# Fitting a minibinder to phosphopantetheine adenylyltransferase

How do you cover a surface where oily side chains sit beside charged ones? Burying a leucine is generally favorable, but burying its aspartate neighbor strips away water that a hydrogen bond must replace. This site on phosphopantetheine adenylyltransferase from Mycoplasmatota poses that problem to a 70-residue minibinder.

Target: MKKAIYVGSFDPIHNGHMKVLKKALGLFDEIIVIIANNDFKKNQGNLDERFEQVKRKVEEEKFKNVSIYILEEKYLATWAKENNITYLVRSARNNTDFKYELDLAKLNKEINPDLETILIIPDSEDLEYSSSKFRNFKIDKNK

Starting binder: QRSFASRVLRRRFESELRDEFRRFAREYLKEKRGIDVGLDDDDFEERFAGYSADELRDIAISFLEYFLFD

Modelled complex:
């Protein structure tokens, strides 16, 4: 039985996230959706509301074998080690994000050498989804 | 520049994301971690000379998660 983590802020969760989760469920038997808290982004939605939104979306899609966890004040790589989970699912929308996902994956491996990062390529029509890019950030960050 | 984390941070200090990293450093690292990067100059080695490899890794992960997690 293969388990993987799918991590993000999910603030809010959107259809792009759900499509990546569906693809991950095609590769793994169980997915643990980890909601990561980012204290710097103080305009973030309430953690309990984000949890309930993810839960509702999973139920609406009728996905099986998905659990949801809120991660606070601990490296994801450390949490994965403590829980014996060796796969992390991420997605990269463009070359810039891909380069930074590689850096993060390598840094996570320094903490937990057994953690493998799997990058799922989103569908072309989904490349513009972003919780923060649609609501909170100027376009210049993407340049 | 002795660690991978050091090289990651150096690339951000020298890249198109330099202004985003400076904003993150001022608004997160100083307030949340007590780390004053002082980004008015371009000397990465001077600014991070006293930091351990573990501290540099923490900064690098924190920035990348801030930038990437959606």
């Amino acid at each position: 039985m293969k388990k993987a983590i799918y991590v993000g802020s999910f603030d809010p969760i959107h259809n792009g996230h759900m499509k990546v989760l569906k693809k991950a469920l095609g590769l793994f038997d169980e997915i643990i959706v980890i909601i990561a808290n980012n204290d710097f982004k103080k305009n973030q939605g309430n953690l309990d509301e984000r949890f309930e939104q993810v839960k509702r979306k999973v139920e609406e899609e009728k996905f099986k074998n998905v659990s949801i966890y809120i991660l606070e004040e601990k490296y994801l790589a450390t949490w994965a080690k403590e829980n014996n989970i060796t796969y992390l699912v991420r997605s990269a929308r463009n070359n810039t994000d891909f380069k930074y996902e590689l850096d993060l994956a390598k840094l996570n491996k320094e903490i937990n050498p057994d953690l493998e990062t799997i990058l799922i390529i989103p569908d072309s029509e989904d490349l513009e989804y972003s919780s923060s890019k649609f609501r909170n950030f100027k376009i210049d960050k993407n340049k | 520049q002795r660690s991978f984390a050091s090289r990651v941070l150096r690339r951000r200090f020298e890249s198109e994301l330099r202004d985003e990293f400076r904003r993150f450093a001022r608004e997160y690292l100083k307030e949340k971690r007590g780390i004053d990067v002082g980004l008015d100059d371009d000397d990465f080695e001077e600014r991070f000379a006293g930091y351990s490899a573990d501290e540099l890794r923490d900064i690098a992960i924190s920035f990348l998660e801030y930038f990437l997690f959606d």

Every structure here is computed, and every verdict on binding comes from a predicted score, not a measurement. Each mutant is built on and compared with the working design, the best so far. Edited residues belong to the binder, and their contact partners to the target.

## Mutant 1

Q: Neither Phe21, in helix 2, nor Gly38, in a loop, steadily touches the target. What does Phe21→Asn/Gly38→Ser do?

A: It is far inferior by the score, with no reliable binding pose. Contacts cannot explain this; perhaps the binder's fold needs the aromatic ring or glycine's flexibility.

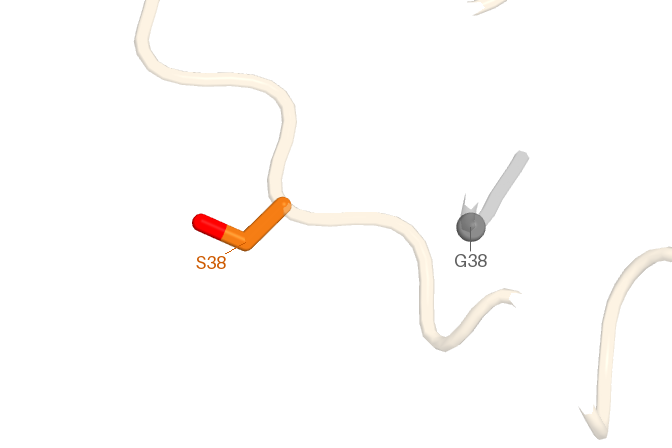
Gly38→Ser on the earlier pose, with the old side chain gray, the new orange, and no target residue (blue elsewhere) near enough to draw. The close-ups each come from a single predicted structure, whose polar contacts are dashed; the discussion ignores those that don't recur across predictions.

## Mutant 2

Q: Glu27 touches target Phe40, Lys32 has no partner, and Arg57 pairs with Glu110. Leu68 nestles against Tyr100, Glu101 and Leu104. How does Glu27→Tyr/Lys32→Pro/Arg57→Gly/Leu68→Phe fare?

A: The score puts it far below the working design, and its placement is uncertain. Proline and glycine may destabilize their helices, or phenylalanine may crowd its site.

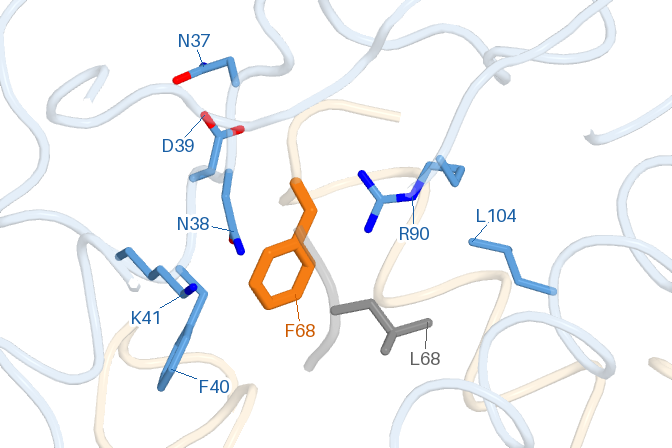
Leu68→Phe on the earlier pose, near target Phe40, Arg90 and Leu104.

## Mutant 3

Q: Leu17 touches target Tyr100, while Arg23 touches nothing steadily. In helix 4, Ile61 meets Tyr75, Leu104 and Leu107, and Tyr66 meets Phe40 and Lys41. What about Leu17→Ile/Arg23→Met/Ile61→Glu/Tyr66→Glu?

A: This mutant is greatly inferior and cannot be docked with confidence. Pressing two carboxylates against largely nonpolar surfaces is a plausible cause.

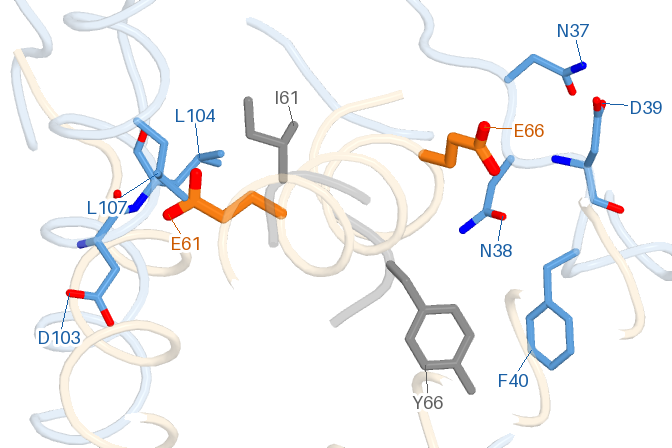
Tyr66→Glu/Ile61→Glu on the earlier pose, with target Phe40, Leu104 and Leu107.

## Mutant 4

Q: Glu65 lies against target Leu104, and Phe67 against Tyr100. What happens with Glu65→Arg/Phe67→Asp?

A: The score falls steeply, and no trustworthy pose emerges. Aspartate would give up aromatic packing and might repel target Asp97, though Arg65 could share the blame.

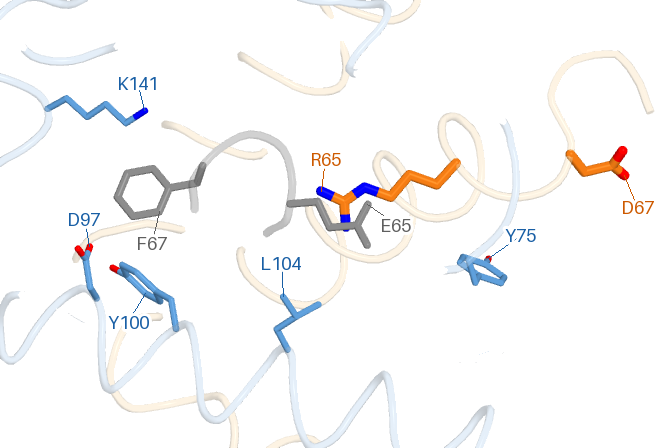
Phe67→Asp/Glu65→Arg on the earlier pose, with target Asp97, Tyr100 and Leu104.

## Mutant 5

Q: Phe4, in helix 1, covers target Asp103, Lys106 and Leu107. Asp58 hydrogen-bonds to Tyr75, Leu64 contacts Tyr100, Asp103 and Leu104, and Tyr66 rests on Phe40 and Lys41. How does Phe4→Arg/Asp58→Lys/Leu64→Ile/Tyr66→Thr compare?

A: It is inferior by a wide margin, without a dependable pose. Losing two rings and a hydrogen-bond acceptor together probably removes too much support.

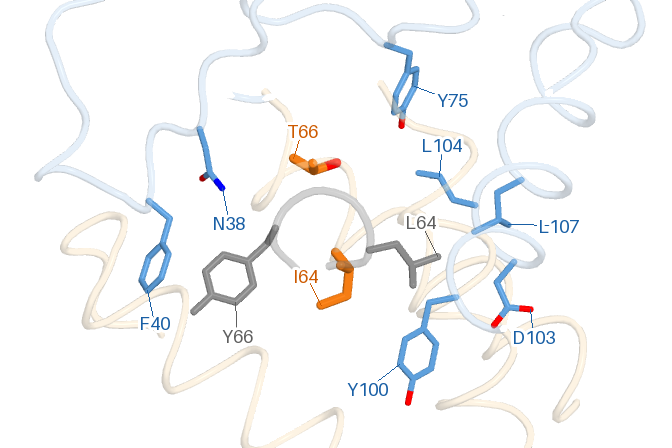
Tyr66→Thr/Leu64→Ile on the earlier pose, with target Phe40, Tyr100 and Leu104.

## Mutant 6

Q: Glu14 has no partner. Arg57 touches target Leu107 and Ile111 and pairs with Glu110, Ile61 meets Tyr75, Leu104 and Leu107, and Phe67 meets Tyr100. What comes of Glu14→Ser/Arg57→Leu/Ile61→Val/Phe67→Tyr?

A: It is superior by the score and becomes the working design, carrying all four edits forward. Leu57 gives up the salt bridge but keeps Leu107 and Ile111, a natural match for a nonpolar side chain. Val61 retains Tyr75 and Leu107, and Ser14 stays unengaged. Tyr67 still touches Tyr100 and adds a hydrogen bond to Asp97. That bond and the oilier patch may both help, but no edit is tested alone.

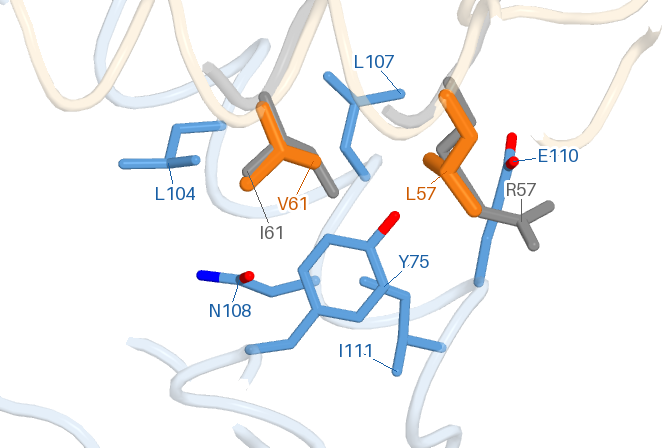
Ile61→Val/Arg57→Leu beside target Tyr75, Leu107, Glu110 and Ile111.

## Mutant 7

Q: In this working design, Phe4 covers target Asp103, Lys106 and Leu107, and Tyr66 meets Asn38, Phe40 and Lys41. Glu16 grazes Thr96, and Asp54 grazes Tyr75. What does Phe4→Lys/Glu16→Ser/Asp54→Val/Tyr66→Asn do?

A: By the score it is much inferior, and its pose is unresolved. As in mutant 5, polar side chains replace both rings, suggesting that at least one provides needed packing.

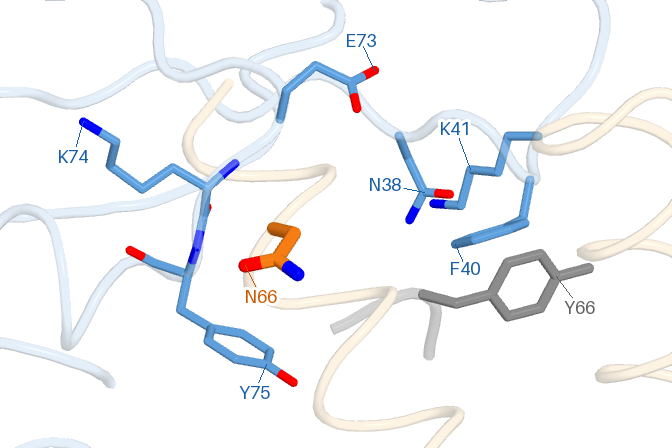
Tyr66→Asn on the earlier pose, near target Asn38, Phe40 and Lys41.

## Mutant 8

Q: Glu27, Tyr28 and Lys32 all touch target Phe40, and Glu27 also pairs with Lys42. Leu64 sits on Tyr100, Asp103 and Leu104. How does Glu27→Gln/Tyr28→Trp/Lys32→Ala/Leu64→Tyr fare?

A: It comes out inferior. Gln27 and Trp28 keep Phe40, but the salt bridge and position 32's contact disappear. Tyr64 adds Leu107 and a hydrogen bond to Asp103, while binder Val8 loses Asp103. The larger ring may be nudging helix 1 aside.

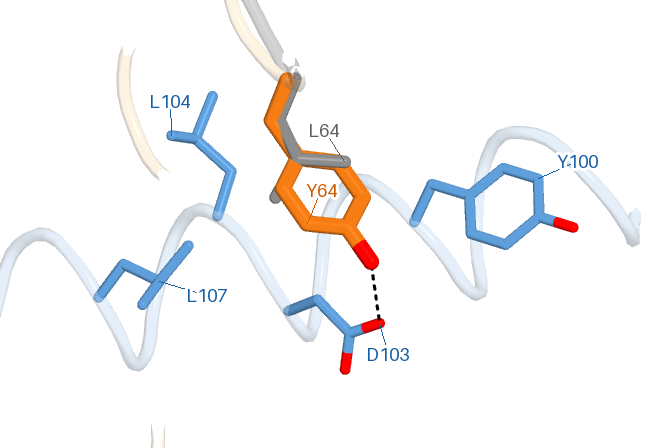
Leu64→Tyr among target Tyr100, Asp103, Leu104 and Leu107.

## Mutant 9

Q: Phe4 covers target Asp103, Lys106 and Leu107, and Ser62 touches Phe40. Ala5 and Glu16 only brush Leu107 and Thr96, respectively. What about Phe4→Leu/Ala5→Asn/Glu16→Leu/Ser62→Asn?

A: The result is far inferior by the score. The binder shifts: Leu4 and Asn5 merely skim Glu110, Asn62 skims Asn38 and Phe40, and Leu16 lands on Asp103. Binder Arg11 loses its salt bridge to Asp103, and binder Arg12 approaches the like-charged Lys106. Phe4's ring may have been holding helix 1 in register.

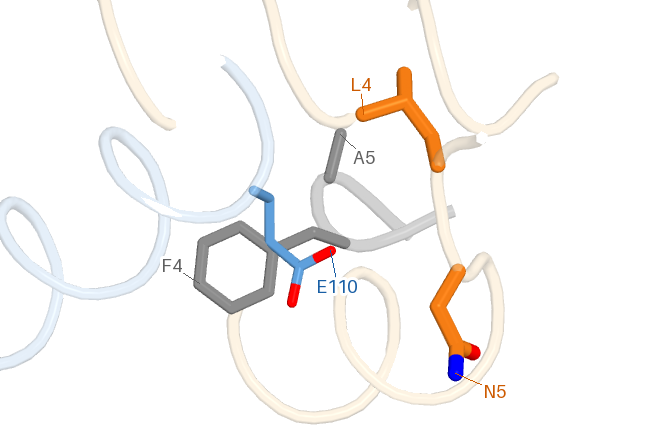
Phe4→Leu/Ala5→Asn near target Glu110, with the old binder laid onto the new pose.

## Mutant 10

Q: Phe13 and Ser14 have no steady partners. In the following loop, Glu16 grazes target Thr96 and Leu17 touches Tyr100. What follows from Phe13→Met/Ser14→Lys/Glu16→Asp/Leu17→Tyr?

A: The score ranks it inferior. None of the new residues makes lasting contact, so losing leucine's cover over Tyr100 is a likely cost.

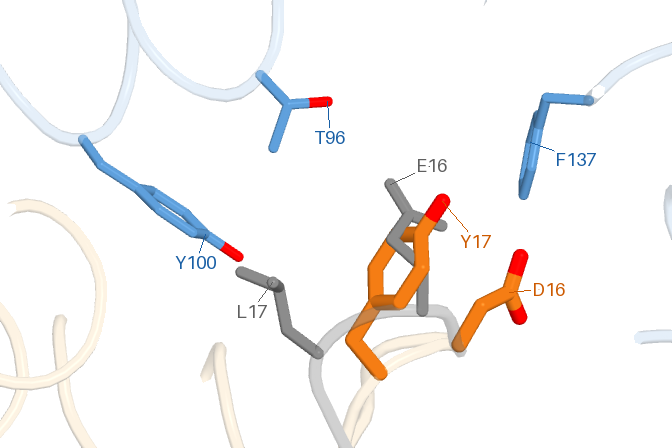
Leu17→Tyr/Glu16→Asp with target Thr96, Tyr100 and Phe137.

## Mutant 11

Q: Phe24 and Tyr28 touch target Phe40. Leu68 meets Asp97, Tyr100, Glu101 and Leu104, and Phe69 tucks against Val7, Gly8, Ala36, Arg90 and Leu104. How does Phe24→Leu/Tyr28→His/Leu68→Ile/Phe69→Gln compare?

A: It is heavily inferior, with no credible pose. Polar glutamine seems a poor filler for Phe69's mostly nonpolar pocket, though the other edits also disturb packing.

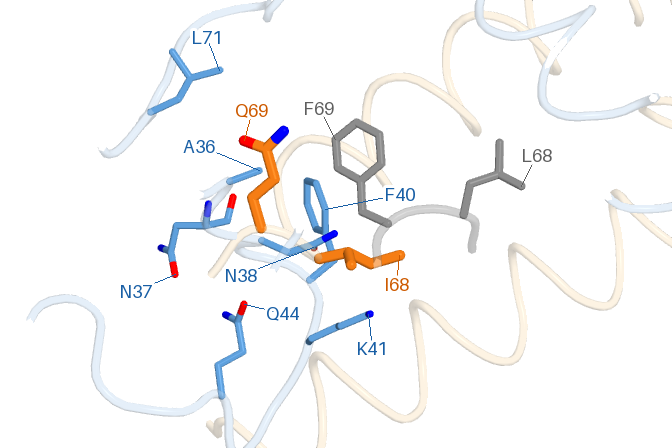
Phe69→Gln/Leu68→Ile on the earlier pose, near target Ala36, Phe40 and Lys41.

## Mutant 12

Q: Phe4 and Ala5 meet target Leu107, Ala5 only lightly, and Tyr66 lies on Asn38, Phe40 and Lys41. Terminal Asp70 hydrogen-bonds to target Ser9, Phe10, His14 and His17 and pairs with Arg93. What does Phe4→Leu/Ala5→Val/Tyr66→Phe/Asp70→Asn do?

A: Although the edits look conservative, the mutant is far inferior and its docking unreliable. Phe4→Leu, shared with mutant 9, is a suspect, but the lost hydroxyl or charge could also matter.

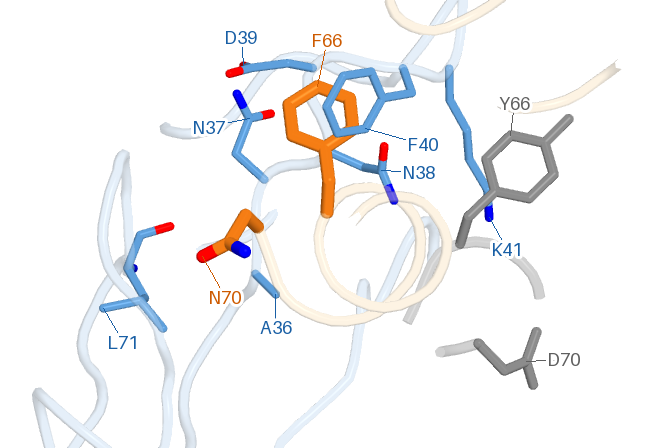
Asp70→Asn/Tyr66→Phe on the earlier pose, near target Asn38, Phe40 and Lys41.

## Mutant 13

Q: Tyr28 leans on target Phe40, and Asp54 brushes Tyr75. How does Tyr28→Ser/Asp54→Glu fare?

A: By the score, it is inferior. Ser28 still touches Phe40 and hydrogen-bonds to its backbone, Glu54 remains peripheral, and binder Glu27 loses its salt bridge to Lys42. A small hydroxyl probably cannot replace a broad aromatic face.

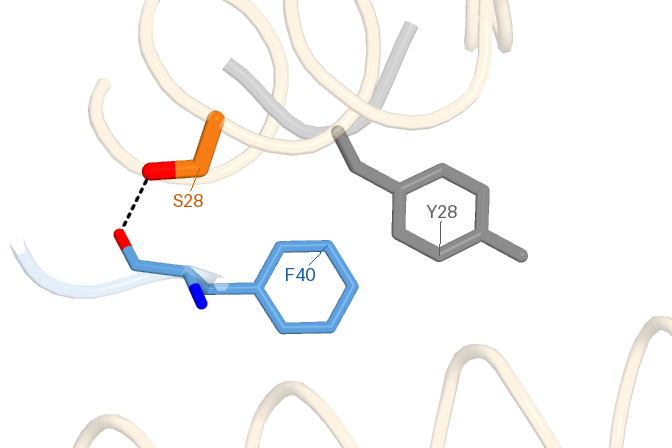
Tyr28→Ser beside target Phe40, with the old binder laid onto the new pose.

## Mutant 14

Q: Val8 rests on target Asp103, while Asp70 bonds to target Ser9, Phe10, His14, His17 and Arg93. What happens with Val8→Glu/Asp70→Thr?

A: It proves far inferior. Glu8 makes no steady contact, and binder Phe4 loses its patch, consistent with Asp103 repelling helix 1. Thr70 trades the polar network for contact with Lys133, so both ends of the binder may contribute to the drop.

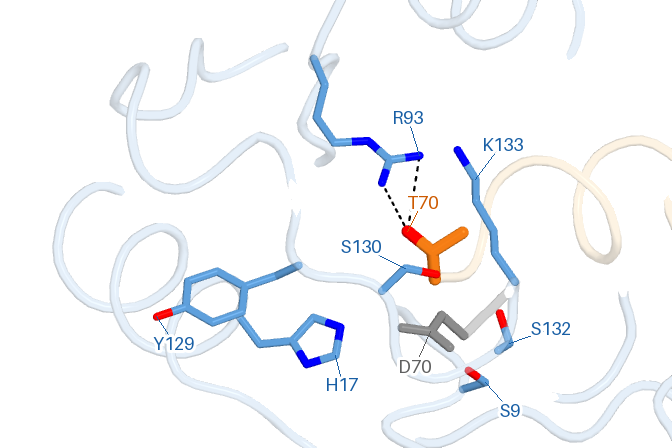
Asp70→Thr with target Ser9, His17, Arg93 and Lys133.

## Mutant 15

Q: Tyr28 contacts target Phe40, and Ala60, in helix 4, just reaches Leu107. What about Tyr28→Leu/Ala60→Trp?

A: The score marks it as much inferior. Leu28 keeps Phe40, and Trp60 gains no real contact. Elsewhere, binder Arg11, Glu27 and Tyr67 lose target Asp103, Lys42 and Tyr100, respectively. Tryptophan's bulk may distort how the helices sit together.

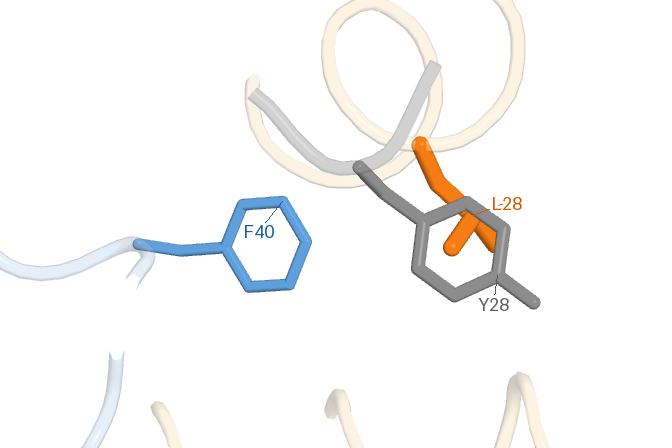
Tyr28→Leu against target Phe40.

## Mutant 16

Q: Arg12 has no steady partner in the working design, and Asp70 bonds to target Ser9, Phe10, His14, His17 and Arg93. What comes of Arg12→Leu/Asp70→Gln?

A: This pair is superior by the score, and both edits enter the working design. Leu12 settles on Tyr100, whose ring suits a nonpolar neighbor. Gln70 keeps backbone hydrogen bonds to Ser9, Phe10 and His17 but drops His14 and Arg93. Binder Glu27 also loses Lys42, and binder Tyr67 loses Tyr100. The new leucine packing may outweigh these losses, although the two edits cannot be separated.

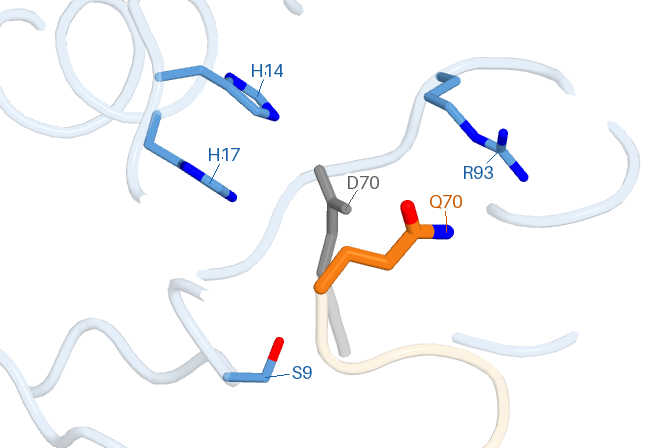
Asp70→Gln with target Ser9, His14, His17 and Arg93.

## Mutant 17

Q: Phe24 lies against target Phe40, and Asp54 now has no steady contact. How does Phe24→Ile/Asp54→Glu compare?

A: It is inferior by a large margin. Ile24 still touches Phe40 and Glu54 grazes Tyr75, but binder Glu31 loses Phe40 and binder Tyr66 loses its backbone bond to Lys41. The ring may organize this corner, though Asp54→Glu, also present in mutant 13, could contribute.

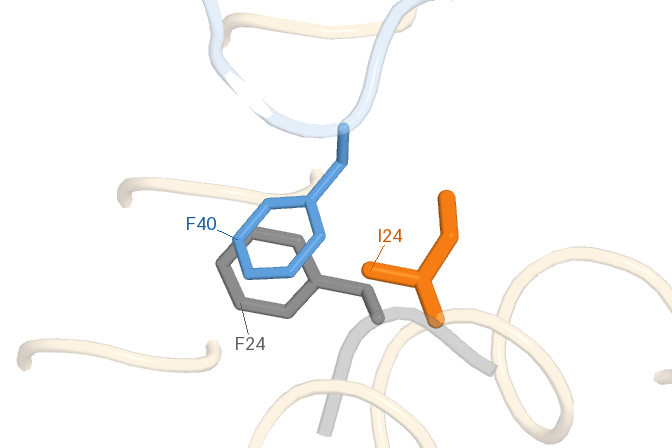
Phe24→Ile against target Phe40.

## What this target wants

The best design is mutant 16, carrying Arg12→Leu/Glu14→Ser/Arg57→Leu/Ile61→Val/Phe67→Tyr/Asp70→Gln. It is far superior to the start by the score, and its interface is predicted with confidence.

Final binder: QRSFASRVLRRLFSSELRDEFRRFAREYLKEKRGIDVGLDDDDFEERFAGYSADELLDIAVSFLEYYLFQ

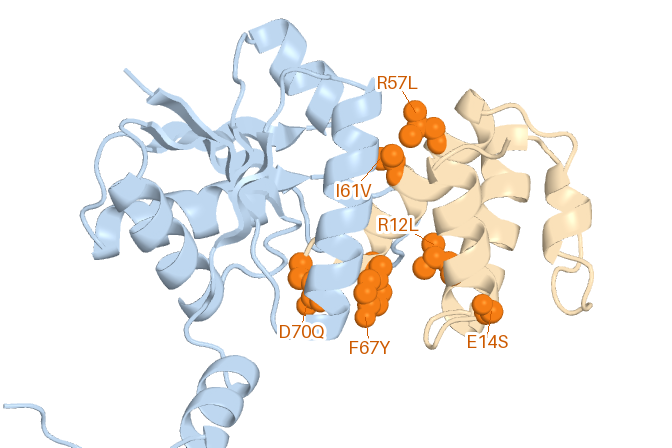
The final complex, with the target pale blue, the binder pale orange and changed side chains as orange spheres.

The predictions favor nonpolar cover along the target helix bearing Tyr100, Leu104, Leu107 and Ile111. The binder supplies it with leucines at 12, 17, 57, 64 and 68, valines at 8 and 61, and phenylalanine at 4. Aromatic rings at binder positions 24, 28 and 66 surround target Phe40, while binder Phe69 fills the pocket by target Val7, Gly8 and Ala36.

Polar partners complete the modelled fit: binder Arg11 with target Asp103, Asp58 with Tyr75, and Tyr67 with Asp97. Binder position 70 bonds through its backbone to target Ser9, Phe10 and His17, and need not carry an acidic side chain.

Because edits always come in groups, these preferences are inferences. The predictions argue against acids at binder positions 8, 61, 66 and 67, extra bulk at 60 and 64, and giving up the rings at 4, 24, 28, 66 and 69. They also favor leaving intact residues that may support the fold, such as binder Phe21 and Gly38.